# Reading an Antibody Interface, Swap by Swap

Target, a winged helix-turn-helix domain-containing protein from Micrococcales: MPNWEGFMIPTLRVLDDGIVRHWREFQPLVADAARLTETQKQEMLPSGSQVKYENRIGWAVSFLTNVGALSRPKRGHYTITDAGRQLISLFPGGVRERDIRRAPGWLRGVR

Starting antibody Fv, with heavy chain (HC) and light chain (LC) each numbered sequentially from its first residue: VH: QVQLQESGPGLVAPSQSLSITCTVSGFSLTNYSVNWVRQPPGKGLEWLGMINGDGDTSYNSALKSRLSISKDNSKSQVFLKMNSLHTDDTARYYCARDWLDGMGYWGQGTTLTVSS VL: DIVLTQSPASLSASVGETVTITCRASGNIDNALAWYQQKQGKSPQLLVYYASNLADGVPSRFSGSGSGTQYSLKINSLQPDDFGSYYCQHINIDSSTFGGGTKLEIK

Here is the predicted structure of the unmutated complex.
């Protein structure tokens, strides 16, 4: 099971067509893009009330939106930005928070 | 660090207008919806309306005729205006930012008293 | 317009007890429901989103459940810090509605 950072590039790839989607609509597509097994999709957080991969995708979506790799034009709805597409190009195998924070200022400025 | 802070007049006479400002930091207003919520003394929460990242607004249908929400993205400010105030509009007024499918970040609120 | 009915309106319980608060929607809301805690004199805090997902930093003794029109918040092993008011909320693309609230008091 990837950590929340491991869902960043899969999330961007799912939204790379530029279509605005609700995060609940693209969430299962991200799980498939991250190649989660059926067992991993059923894995719960220790509380027993949350699906683990869904929680981790939520963190990835939140971070990607904060840094401008995703936009959120309407409540709960997201799409990719040019900065998000650049992240896919720069880090096709995956990206970490620290890689993004060290990126050139133009990437951080795509607000 | 995401922060929201409300500022308003504190005391307003009936029939006058209210103007409250929500100043935000740690995020861009183009990326998130901001909500206005009020709470009369000793009572529950009431959603007033919101402004989306794209600038579209939505309002509580019962209050829509008296409300206007706008923003200035470059100043990181969201504005609530309410006309024709009544004493029933006495409440604490909050702004809150969305996080996924919930209001994840709240200001401390500002109290409005509507009294002669 | 969706109407949310919370029950009970108030509840007394002791530290260490388990309590359940319910929220009934007037129509199907497809898990588009959040729960908030508000302590006396403080701003509300998000506890649960999308019916069952805990918000960041929320203790695992809190849990949300439900579907369709019937939703619940469960608090296992109450702590002194858990006393206050709880609100459910239906959240939609262009609207939102809060439940009437539940006041949880120490017995």
């Amino acid at each position: 099971m990837p950590n929340w950072e491991g869902f960043m590039i899969p999330t961007l790839r799912v939204l790379d067509d530029g279509i605005v989607r609700h995060w609940r609509e693209f969430q299962p597509l991200v799980a498939d893009a991250a190649r989660l097994t059926e067992t991993q999709k059923q894995e719960m957080l220790p509380s027993g009330s949350q699906v683990k991969y869904e929680n981790r995708i939520g963190w990835a979506v939140s971070f990607l939106t904060n840094v401008g790799a995703l936009s959120r034009p309407k409540r709960g709805h997201y799409t990719i930005t040019d900065a998000g597409r650049q992240l896919i190009s720069l880090f096709p195998g995956g990206v970490r928070e620290r890689d993004i924070r060290r990126a050139p200022g133009w990437l951080r400025g795509v607000r | 660090q995401v922060q929201l802070q409300e500022s308003g007049p504190g005391l307003v006479a009936p029939s006058q207008s209210l103007s409250i400002t929500c100043t935000v930091s740690g995020f861009s207003l183009t990326n998130y919806s901001v909500n206005w919520v009020r709470q009369p003394p000793g009572k529950g929460l009431e959603w007033l309306g919101m402004i989306n990242g794209d600038g579209d607004t939505s309002y509580n249908s019962a209050l829509k005729s008296r409300l206007s929400i706008s923003k200035d993205n470059s100043k990181s400010q969201v504005f609530l205006k309410m006309n024709s105030l009544h004493t029933d509009d006495t409440a604490r007024y909050y702004c809150a930012r969305d996080w996924l499918d919930g209001m994840g970040y709240w200001g401390q609120g500002t109290t409005l008293t509507v009294s002669s | 317009d969706i109407v949310l009915t919370q029950s009970p309106a108030s509840l007394s319980a002791s530290v260490g007890e388990t309590v359940t608060i319910t929220c009934r929607a007037s129509g199907n809301i497809d898990n588009a429901l959040a729960w908030y805690q508000q302590k006396q004199g403080k701003s509300p805090q998000l506890l649960v989103y999308y019916a069952s997902n805990l918000a960041d930093g929320v203790p695992s003794r809190f849990s949300g459940s439900g579907s369709g029109t019937q939703y619940s918040l469960k608090i296992n092993s109450l702590q002194p810090d858990d006393f206050g008011s709880y609100y459910c909320q239906h959240i939609n693309i262009d609207s939102s509605t809060f439940g009437g609230g539940t006041k949880l008091e120490i017995k």

All structures and binding effects described here are computed predictions, not laboratory results.

## Trial 1: HC Asp54Phe + LC Asn53Met

With HC Asp54Phe + LC Asn53Met, computed binding goes far down, and the starting design remains the current lead. HC Asp54, in CDR-H2, forms a salt bridge with target Lys74 and packs on Pro73 and Lys74, while its backbone hydrogen-bonds to the backbone of Pro73. LC Asn53, in CDR-L2, packs on target Gln50. The model finds no trustworthy placement for the variant, so its new contacts are unknown. A likely contributor is charge: phenylalanine cannot replace aspartate's salt bridge to a lysine. The pair is tested together, so the share owed to LC Met53 stays open.

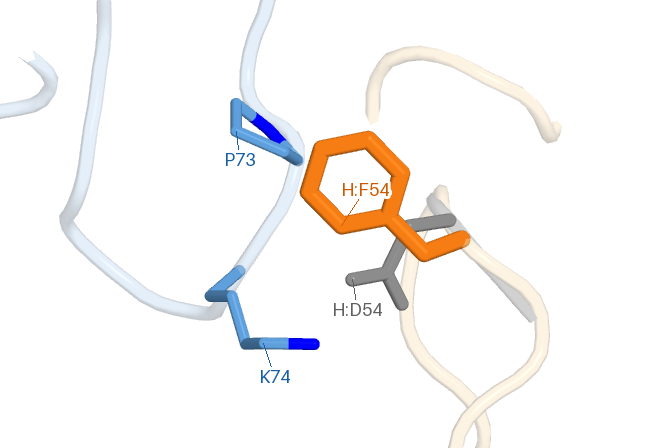
Close-up of HC Asp54Phe laid onto the earlier design's pose, with the old side chain in gray, the new one in orange and target Pro73 and Lys74 in blue. The close-ups each come from a single predicted structure, whose polar contacts are dashed; the text goes by what most predictions agree on, which may be fewer bonds.

## Trial 2: HC Asn31Arg + HC Tyr32Trp + HC Ser33Glu + LC Ile91Leu

Carrying HC Asn31Arg + HC Tyr32Trp + HC Ser33Glu + LC Ile91Leu, the variant is superior by the score and becomes the current lead with all its swaps. In CDR-H1, HC Asn31 gives up a side-chain hydrogen bond to the backbone of target Thr65, and Arg31 packs on Gly68 instead. HC Tyr32 packs on target Thr65 and Arg72; Trp32 keeps those contacts, adds Ser62 and hydrogen-bonds to Asn66. HC Ser33 hydrogen-bonds to target Arg72, whereas Glu33 forms salt bridges with Arg72 and Arg75. In CDR-L3, LC Leu91 packs on target Arg75 just as Ile91 does. Placing an acid beside two arginines plausibly helps, but the swaps arrive together and none can claim the gain.

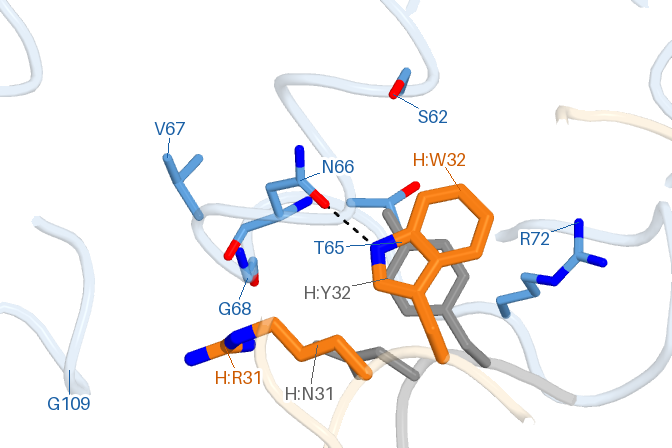
Close-up of HC Tyr32Trp and HC Asn31Arg, with target Ser62, Thr65, Asn66, Val67, Gly68, Arg72 and Gly109.

## Trial 3: HC Glu33Asp + HC Asp101Leu

For HC Glu33Asp + HC Asp101Leu, computed binding drops by a large margin, so neither swap is kept. In the current lead, HC Glu33 of CDR-H1 forms salt bridges with target Arg72 and Arg75. HC Asp101, in CDR-H3, hydrogen-bonds to target Trp23 and packs on it. No reliable pose emerges for the variant. Aspartate keeps the negative charge at position 33 but is shorter, while leucine at 101 has no polar side-chain group with which to replace the hydrogen bond. That second loss is a reasonable suspect, though the pairing prevents a verdict on either position.

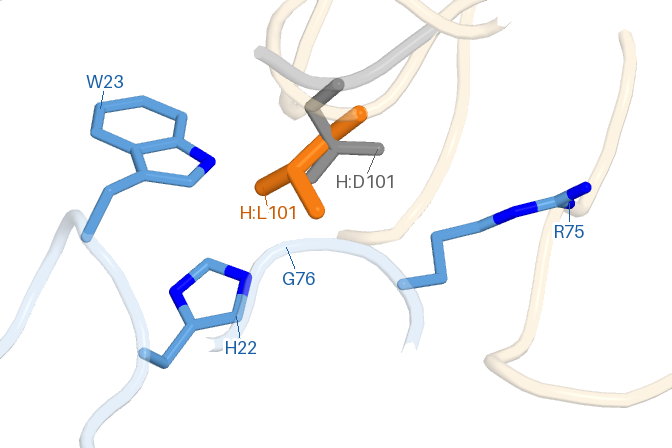
Close-up of HC Asp101Leu laid onto the earlier design's pose, with target His22, Trp23, Arg75 and Gly76.

## Trial 4: LC Tyr49His + LC Asn53Glu

The LC Tyr49His + LC Asn53Glu variant is much less likely to bind, by the model, and the current lead stands. LC Tyr49 is a framework residue that packs on target Trp23. LC Asn53, in CDR-L2, makes only glancing contact with target Trp23, Arg24 and Glu54. The variant's own arrangement cannot be read with confidence. One possible reason is that glutamate brings a negative charge near target Glu54, although Arg24 is also close by. The loss of tyrosine at 49 may matter as much.

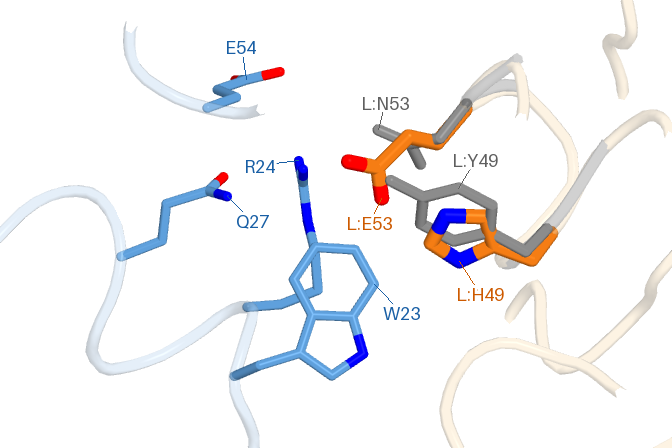
Close-up of LC Asn53Glu and LC Tyr49His laid onto the earlier design's pose, with target Trp23, Arg24, Gln27 and Glu54.

## Trial 5: HC Arg31Leu + LC Ile93Lys

Together, HC Arg31Leu + LC Ile93Lys make a variant that is far inferior by the score; both swaps are dropped. HC Arg31, in CDR-H1, packs on target Gly68, and LC Ile93, in CDR-L3, packs on target Lys74. The model gives no dependable contacts for the replacements. The likeliest problem is at LC position 93, where a lysine would put positive charge beside a positively charged target lysine. Whether HC Leu31 does harm of its own cannot be separated out.

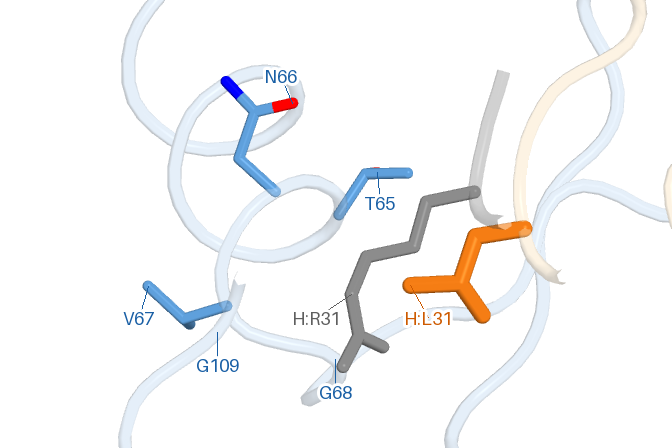
Close-up of HC Arg31Leu, with target Thr65, Asn66, Val67, Gly68 and Gly109.

## Trial 6: HC Trp32Phe + HC Asn52Ser + HC Trp99Pro + LC Asn92Leu

When HC Trp32Phe + HC Asn52Ser + HC Trp99Pro + LC Asn92Leu are combined, computed binding falls steeply and the current lead is unchanged. HC Trp32 of CDR-H1 packs on target Ser62, Thr65 and Arg72 and hydrogen-bonds to Asn66. HC Trp99 of CDR-H3 packs on target Gly58, Trp59 and Ser62. By contrast, HC Asn52 in CDR-H2 has only slight contact with target Pro73, as does LC Asn92 in CDR-L3 with Arg75. The variant's binding mode is left unresolved. Losing the broad aromatic surface of both tryptophans is a plausible cause, but four swaps at once allow no finer assignment.

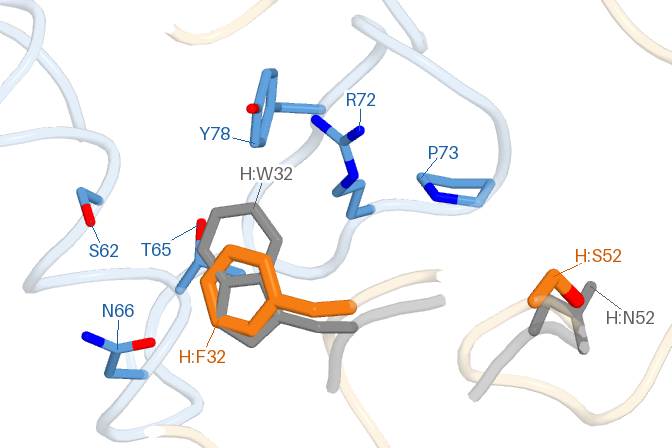
Close-up of HC Trp32Phe and HC Asn52Ser laid onto the earlier design's pose, with target Ser62, Thr65, Asn66, Arg72, Pro73 and Tyr78.

## Trial 7: HC Phe27Lys + LC Asn53Gly

With HC Phe27Lys + LC Asn53Gly in place, the variant is more likely to bind, by the model, and it becomes the current lead. HC Phe27, at the edge of CDR-H1, lies loosely near target Asn66; Lys27 instead lies loosely near Gly109, Val110 and Arg111. In CDR-L2, LC Asn53 has weak contact with target Trp23, Arg24 and Glu54, and Gly53 only brushes Gln50. Elsewhere, HC Arg31 now hydrogen-bonds to the backbone of target Thr65, and HC Glu33 packs on Arg75 and hydrogen-bonds to its backbone. These gains accompany the better result, but the weak contacts at the swapped positions do not explain it.

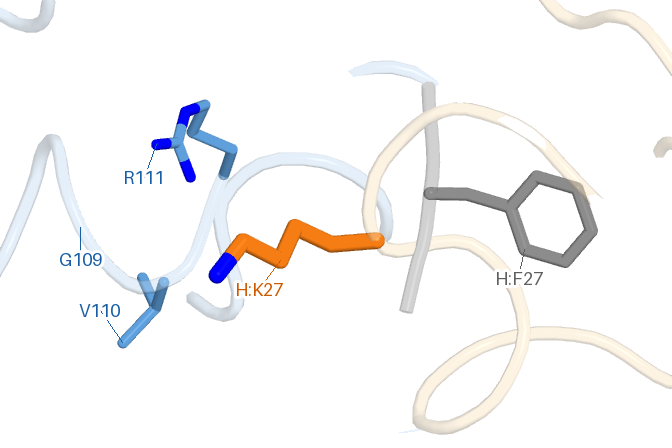
Close-up of HC Phe27Lys, the old binder laid onto the new pose, with target Gly109, Val110 and Arg111.

## Trial 8: HC Trp99Ala + HC Leu100Tyr

Given HC Trp99Ala + HC Leu100Tyr, computed binding goes down sharply, leaving the current lead as it was. Both residues sit in CDR-H3. HC Trp99 packs on target Trp59 and Ser62 and hydrogen-bonds to Ser62. HC Leu100 packs on target Trp23, Gly58 and Val61, while its backbone hydrogen-bonds to Arg72. No placement of the variant is firm enough to interpret. Alanine is far smaller than tryptophan and would probably leave much of that contact surface empty; the effect of the bulkier, polar tyrosine cannot be judged separately.

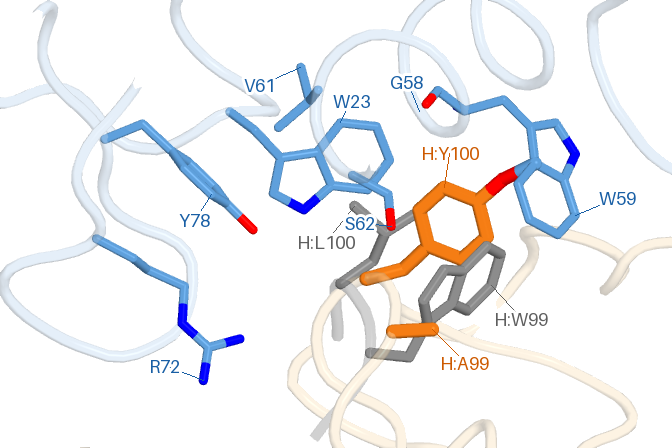
Close-up of HC Leu100Tyr and HC Trp99Ala, with target Trp23, Gly58, Trp59, Val61, Ser62, Arg72 and Tyr78.

## Trial 9: HC Arg31Tyr + LC Leu91Ile

The combination HC Arg31Tyr + LC Leu91Ile is strongly inferior by the score, and neither swap carries over. In the current lead, the side chain of HC Arg31 hydrogen-bonds to the backbone of target Thr65, Asn66 and Val110, and also packs on Thr65. LC Leu91 packs on target Arg75. The replacements have no trustworthy modelled contacts. Isoleucine at LC 91 is the starting residue and packs on Arg75 there, so it is not unworkable in itself. Losing arginine's hydrogen bonds may contribute, but this pair does not prove it.

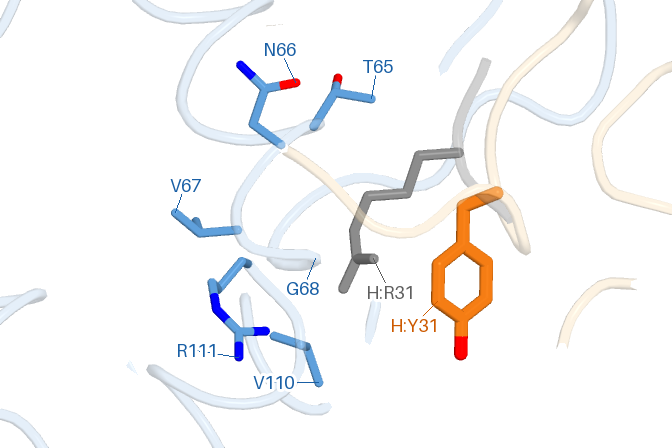
Close-up of HC Arg31Tyr laid onto the earlier design's pose, with target Thr65, Asn66, Val67, Gly68, Val110 and Arg111.

## Trial 10: HC Asp98Pro + HC Leu100Ile + LC Ser52Asp + LC Leu54Asp

Under HC Asp98Pro + HC Leu100Ile + LC Ser52Asp + LC Leu54Asp, the variant is far less likely to bind, by the model; the current lead holds. HC Asp98 forms salt bridges with target Arg72 and Arg75. Its CDR-H3 neighbor, HC Leu100, packs on Trp23, Gly58 and Val61, with a backbone hydrogen bond to Arg72. In CDR-L2, LC Ser52 lies close to target Ser49 and Gln50 without firm contact, and the backbone of LC Leu54 hydrogen-bonds to Gln50. The new pose is too uncertain to describe. Proline removes the negative charge that faces the two arginines, a likely but unisolated cause.

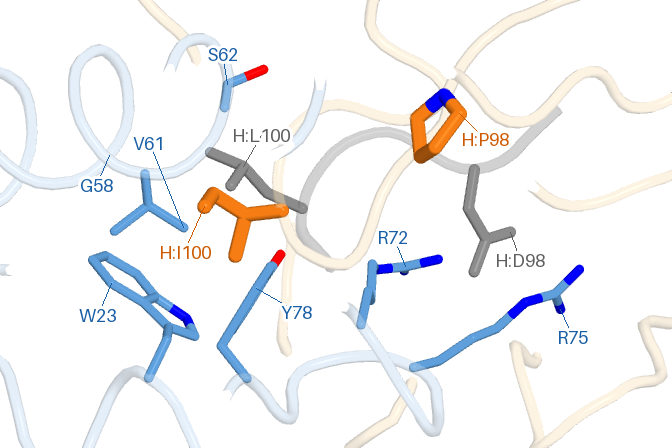
Close-up of HC Leu100Ile and HC Asp98Pro, with target Trp23, Gly58, Val61, Ser62, Arg72, Arg75 and Tyr78.

## Trial 11: HC Trp32Val + HC Leu100Phe + HC Asp101Gly + LC Tyr49Thr

Swapping in HC Trp32Val + HC Leu100Phe + HC Asp101Gly + LC Tyr49Thr sends computed binding far down, and nothing is retained. HC Trp32 packs on target Ser62, Thr65 and Arg72 and hydrogen-bonds to Asn66. HC Leu100 packs on Trp23, Gly58 and Val61, HC Asp101 packs on and hydrogen-bonds to Trp23, and LC Tyr49 packs on Trp23 and hydrogen-bonds to Gln50. The model does not settle on new contacts. Three of the replacements are smaller than the originals, so lost contact surface is a fair inference, without singling out any one swap.

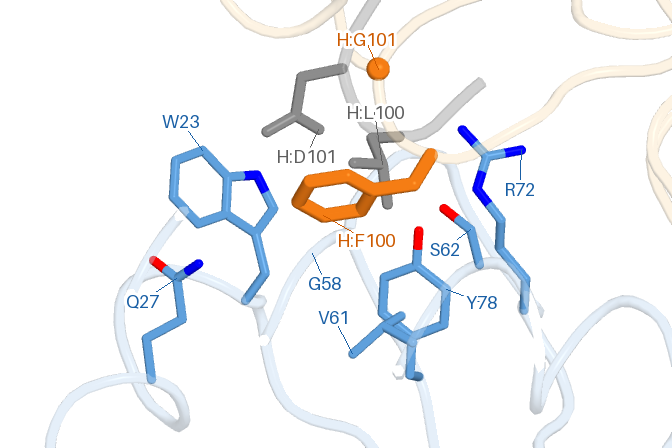
Close-up of HC Leu100Phe and HC Asp101Gly, with target Trp23, Gln27, Gly58, Val61, Ser62, Arg72 and Tyr78.

## Trial 12: HC Arg97Gly + LC Asn92Trp

As a pair, HC Arg97Gly + LC Asn92Trp give a variant that is greatly inferior by the score, so the current lead remains. HC Arg97, in CDR-H3, only grazes target Asn66. LC Asn92, in CDR-L3, hydrogen-bonds to target Arg75 through its backbone. The variant has no confidently modelled interface. Tryptophan's bulk might disturb the close approach at LC 92, but the known contacts do not establish this, nor do they reveal what HC Arg97 contributes.

## Trial 13: HC Arg31Ser + LC Asn92Ser

Introducing HC Arg31Ser + LC Asn92Ser raises computed binding, and both swaps enter the current lead. The old HC Arg31 packs on target Thr65 and hydrogen-bonds to the backbone of Thr65, Asn66 and Val110. Ser31 has only light contact with Thr65 and Arg72. LC Ser92 preserves the backbone hydrogen bond to target Arg75 that Asn92 makes. The result is instructive because visible contacts are lost while the prediction improves. The contacts do not explain why, and the pair leaves the credit undivided.

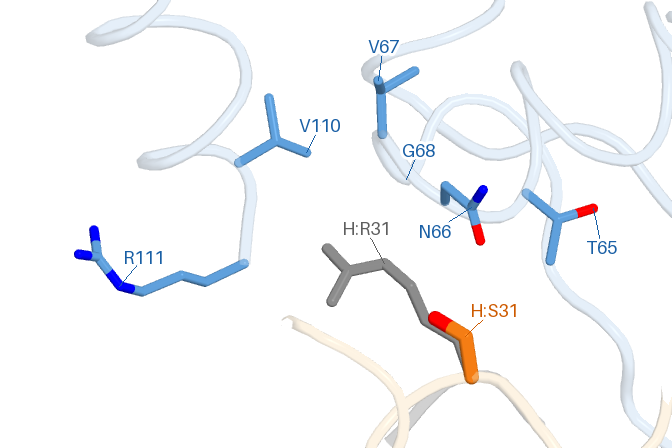
Close-up of HC Arg31Ser, with target Thr65, Asn66, Val67, Gly68, Val110 and Arg111.

## Trial 14: HC Leu100Pro + LC Tyr50Phe + LC Leu91Ala + LC Ile93Leu

Faced with HC Leu100Pro + LC Tyr50Phe + LC Leu91Ala + LC Ile93Leu, the model puts computed binding far below the current lead, which is kept. HC Leu100 packs on target Trp23 and Gly58 and hydrogen-bonds to Arg72 through its backbone. LC Tyr50 packs on target His22 and Arg24, LC Leu91 on Arg75, and LC Ile93 on Lys74. The replacements cannot be placed reliably. Proline and alanine are both smaller than leucine, so reduced packing is a possible reason; the mild change from isoleucine to leucine cannot be assessed here.

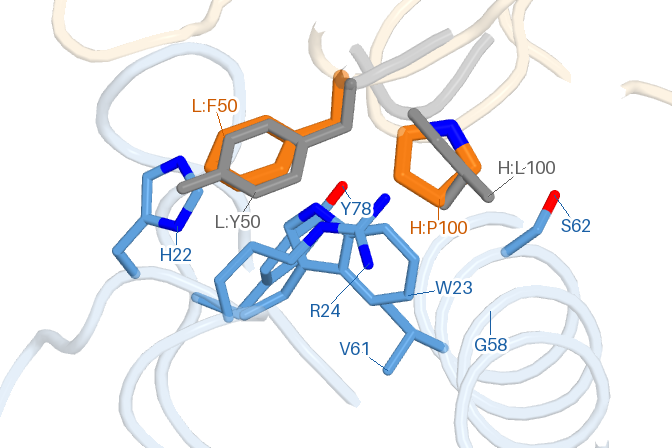
Close-up of HC Leu100Pro and LC Tyr50Phe, with target His22, Trp23, Arg24, Gly58, Val61, Ser62 and Tyr78.

## Trial 15: HC Arg97Phe + LC Tyr49Arg + LC Gly53Arg + LC Ser95Arg

For HC Arg97Phe + LC Tyr49Arg + LC Gly53Arg + LC Ser95Arg, the variant is much less likely to bind, by the model, and no swap is adopted. HC Arg97 has slight contact with target Asn66. LC Tyr49 packs on target Trp23 and hydrogen-bonds to Gln50, LC Gly53 sits lightly against Gln50, and the backbone of LC Ser95 hydrogen-bonds to Arg75. The modelled pose is not dependable. An arginine at LC 95 would add positive charge near target Arg75, a plausible penalty among several untested ones.

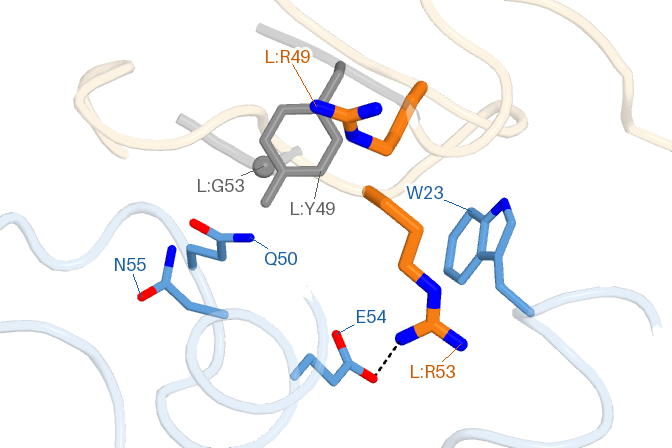
Close-up of LC Tyr49Arg and LC Gly53Arg, with target Trp23, Gln50, Glu54 and Asn55.

## Trial 16: HC Leu100Ile + LC Ser52Gly + LC Leu54Tyr + LC Leu91Val

The set HC Leu100Ile + LC Ser52Gly + LC Leu54Tyr + LC Leu91Val is far inferior by the score, and the current lead persists. Here the new contacts can be read. HC Ile100 still packs on target Trp23 and Gly58, adds Val61 and Ser62, and keeps the backbone hydrogen bond to Arg72. LC Val91 still packs on Arg75. LC Tyr54 packs on Ser49 and Gln50 but loses Leu54's packing on Ser47 and its backbone hydrogen bond to Gln50. LC Ser52 packs on Ser49 and hydrogen-bonds to it through both side chain and backbone; Gly52 holds no lasting contact. Glycine's missing side chain may explain part of the fall.

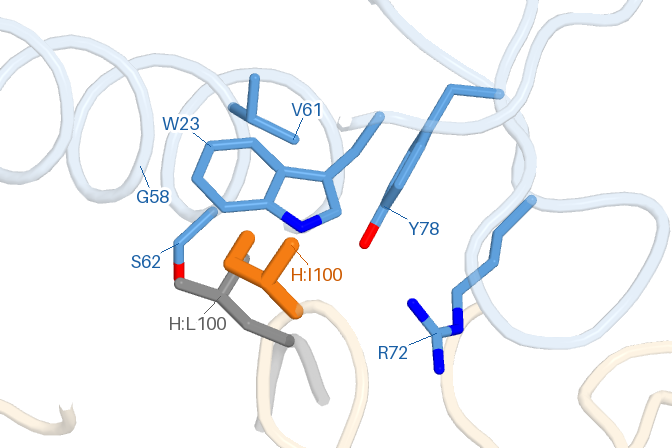
Close-up of HC Leu100Ile, with target Trp23, Gly58, Val61, Ser62, Arg72 and Tyr78.

## Trial 17: HC Trp32Tyr + HC Leu100Phe

Making HC Trp32Tyr + HC Leu100Phe lowers computed binding by a wide margin, and both swaps are rejected. HC Tyr32 packs on target Arg72 but loses Trp32's packing on Ser62 and Thr65 and its hydrogen bond to Asn66. HC Phe100 keeps Trp23, Gly58 and the backbone bond to Arg72, while adding Val61 and a backbone hydrogen bond to Tyr78. Elsewhere, HC Glu33 loses its hydrogen bond to the Arg75 backbone, and LC Tyr49 no longer packs on Trp23. Tyrosine's smaller aromatic surface offers a plausible reason, though the paired swap at 100 keeps it tentative.

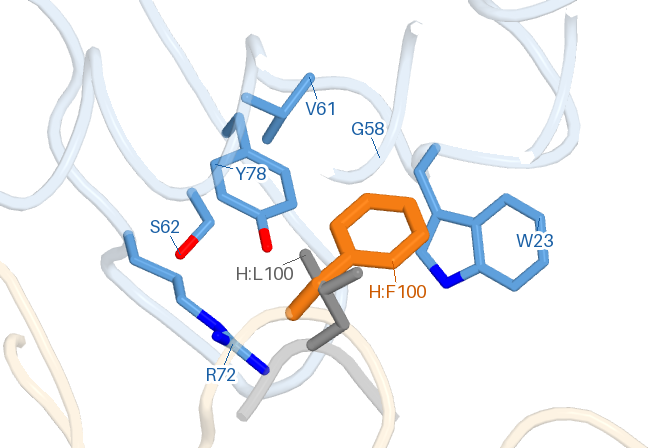
Close-up of HC Leu100Phe, with target Trp23, Gly58, Val61, Ser62, Arg72 and Tyr78.

## The Resulting Design

The overall best is the lead from HC Arg31Ser + LC Asn92Ser, predicted to bind far better than the starting design. Relative to that start, it carries HC Phe27Lys, Asn31Ser, Tyr32Trp and Ser33Glu, plus LC Asn53Gly, Ile91Leu and Asn92Ser.

Best design: VH: QVQLQESGPGLVAPSQSLSITCTVSGKSLTSWEVNWVRQPPGKGLEWLGMINGDGDTSYNSALKSRLSISKDNSKSQVFLKMNSLHTDDTARYYCARDWLDGMGYWGQGTTLTVSS VL: DIVLTQSPASLSASVGETVTITCRASGNIDNALAWYQQKQGKSPQLLVYYASGLADGVPSRFSGSGSGTQYSLKINSLQPDDFGSYYCQHLSIDSSTFGGGTKLEIK

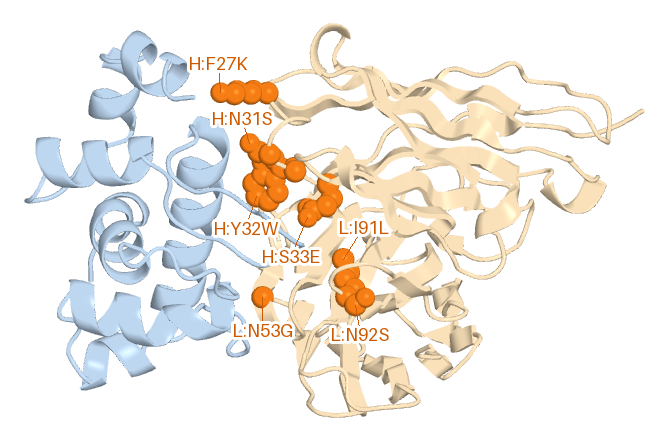
The whole final complex, with the target in pale blue, the binder in pale orange and the side chains that differ from the start as orange spheres.

## What This Target Wants from a Binder

The predictions favor acidic side chains facing the target's basic patch. HC Glu33 and Asp98 meet Arg72 and Arg75, and glutamate at 33 belongs to a gain while the shorter aspartate belongs to a loss. HC Asp54 meets Lys74 in the starting design. Adding positive charge near this patch, as with lysine at LC 93 or arginine at LC 95, appears only in losing sets.

They also favor a large aromatic residue at HC 32: tryptophan arrives with a gain, while phenylalanine, valine and a return to tyrosine all accompany losses. At HC 100, leucine is the safest choice, since every replacement falls within a losing set, even when its packing survives. HC Trp99 and Asp101 and LC Tyr49 also look worth keeping, with packing or polar contacts around target Trp23, Trp59 and Gln50.

On the light chain, small residues suit positions 52, 53 and 92: serine, glycine and serine in the best design. Medium-sized hydrophobic residues suit 54, 91 and 93. HC 31 tolerates arginine or serine in improving sets, so its visible contacts are a poor guide.

Most of these lessons come from combined swaps and remain provisional. The sensible habit is to protect the charged and aromatic anchors, and to test single swaps before assigning credit.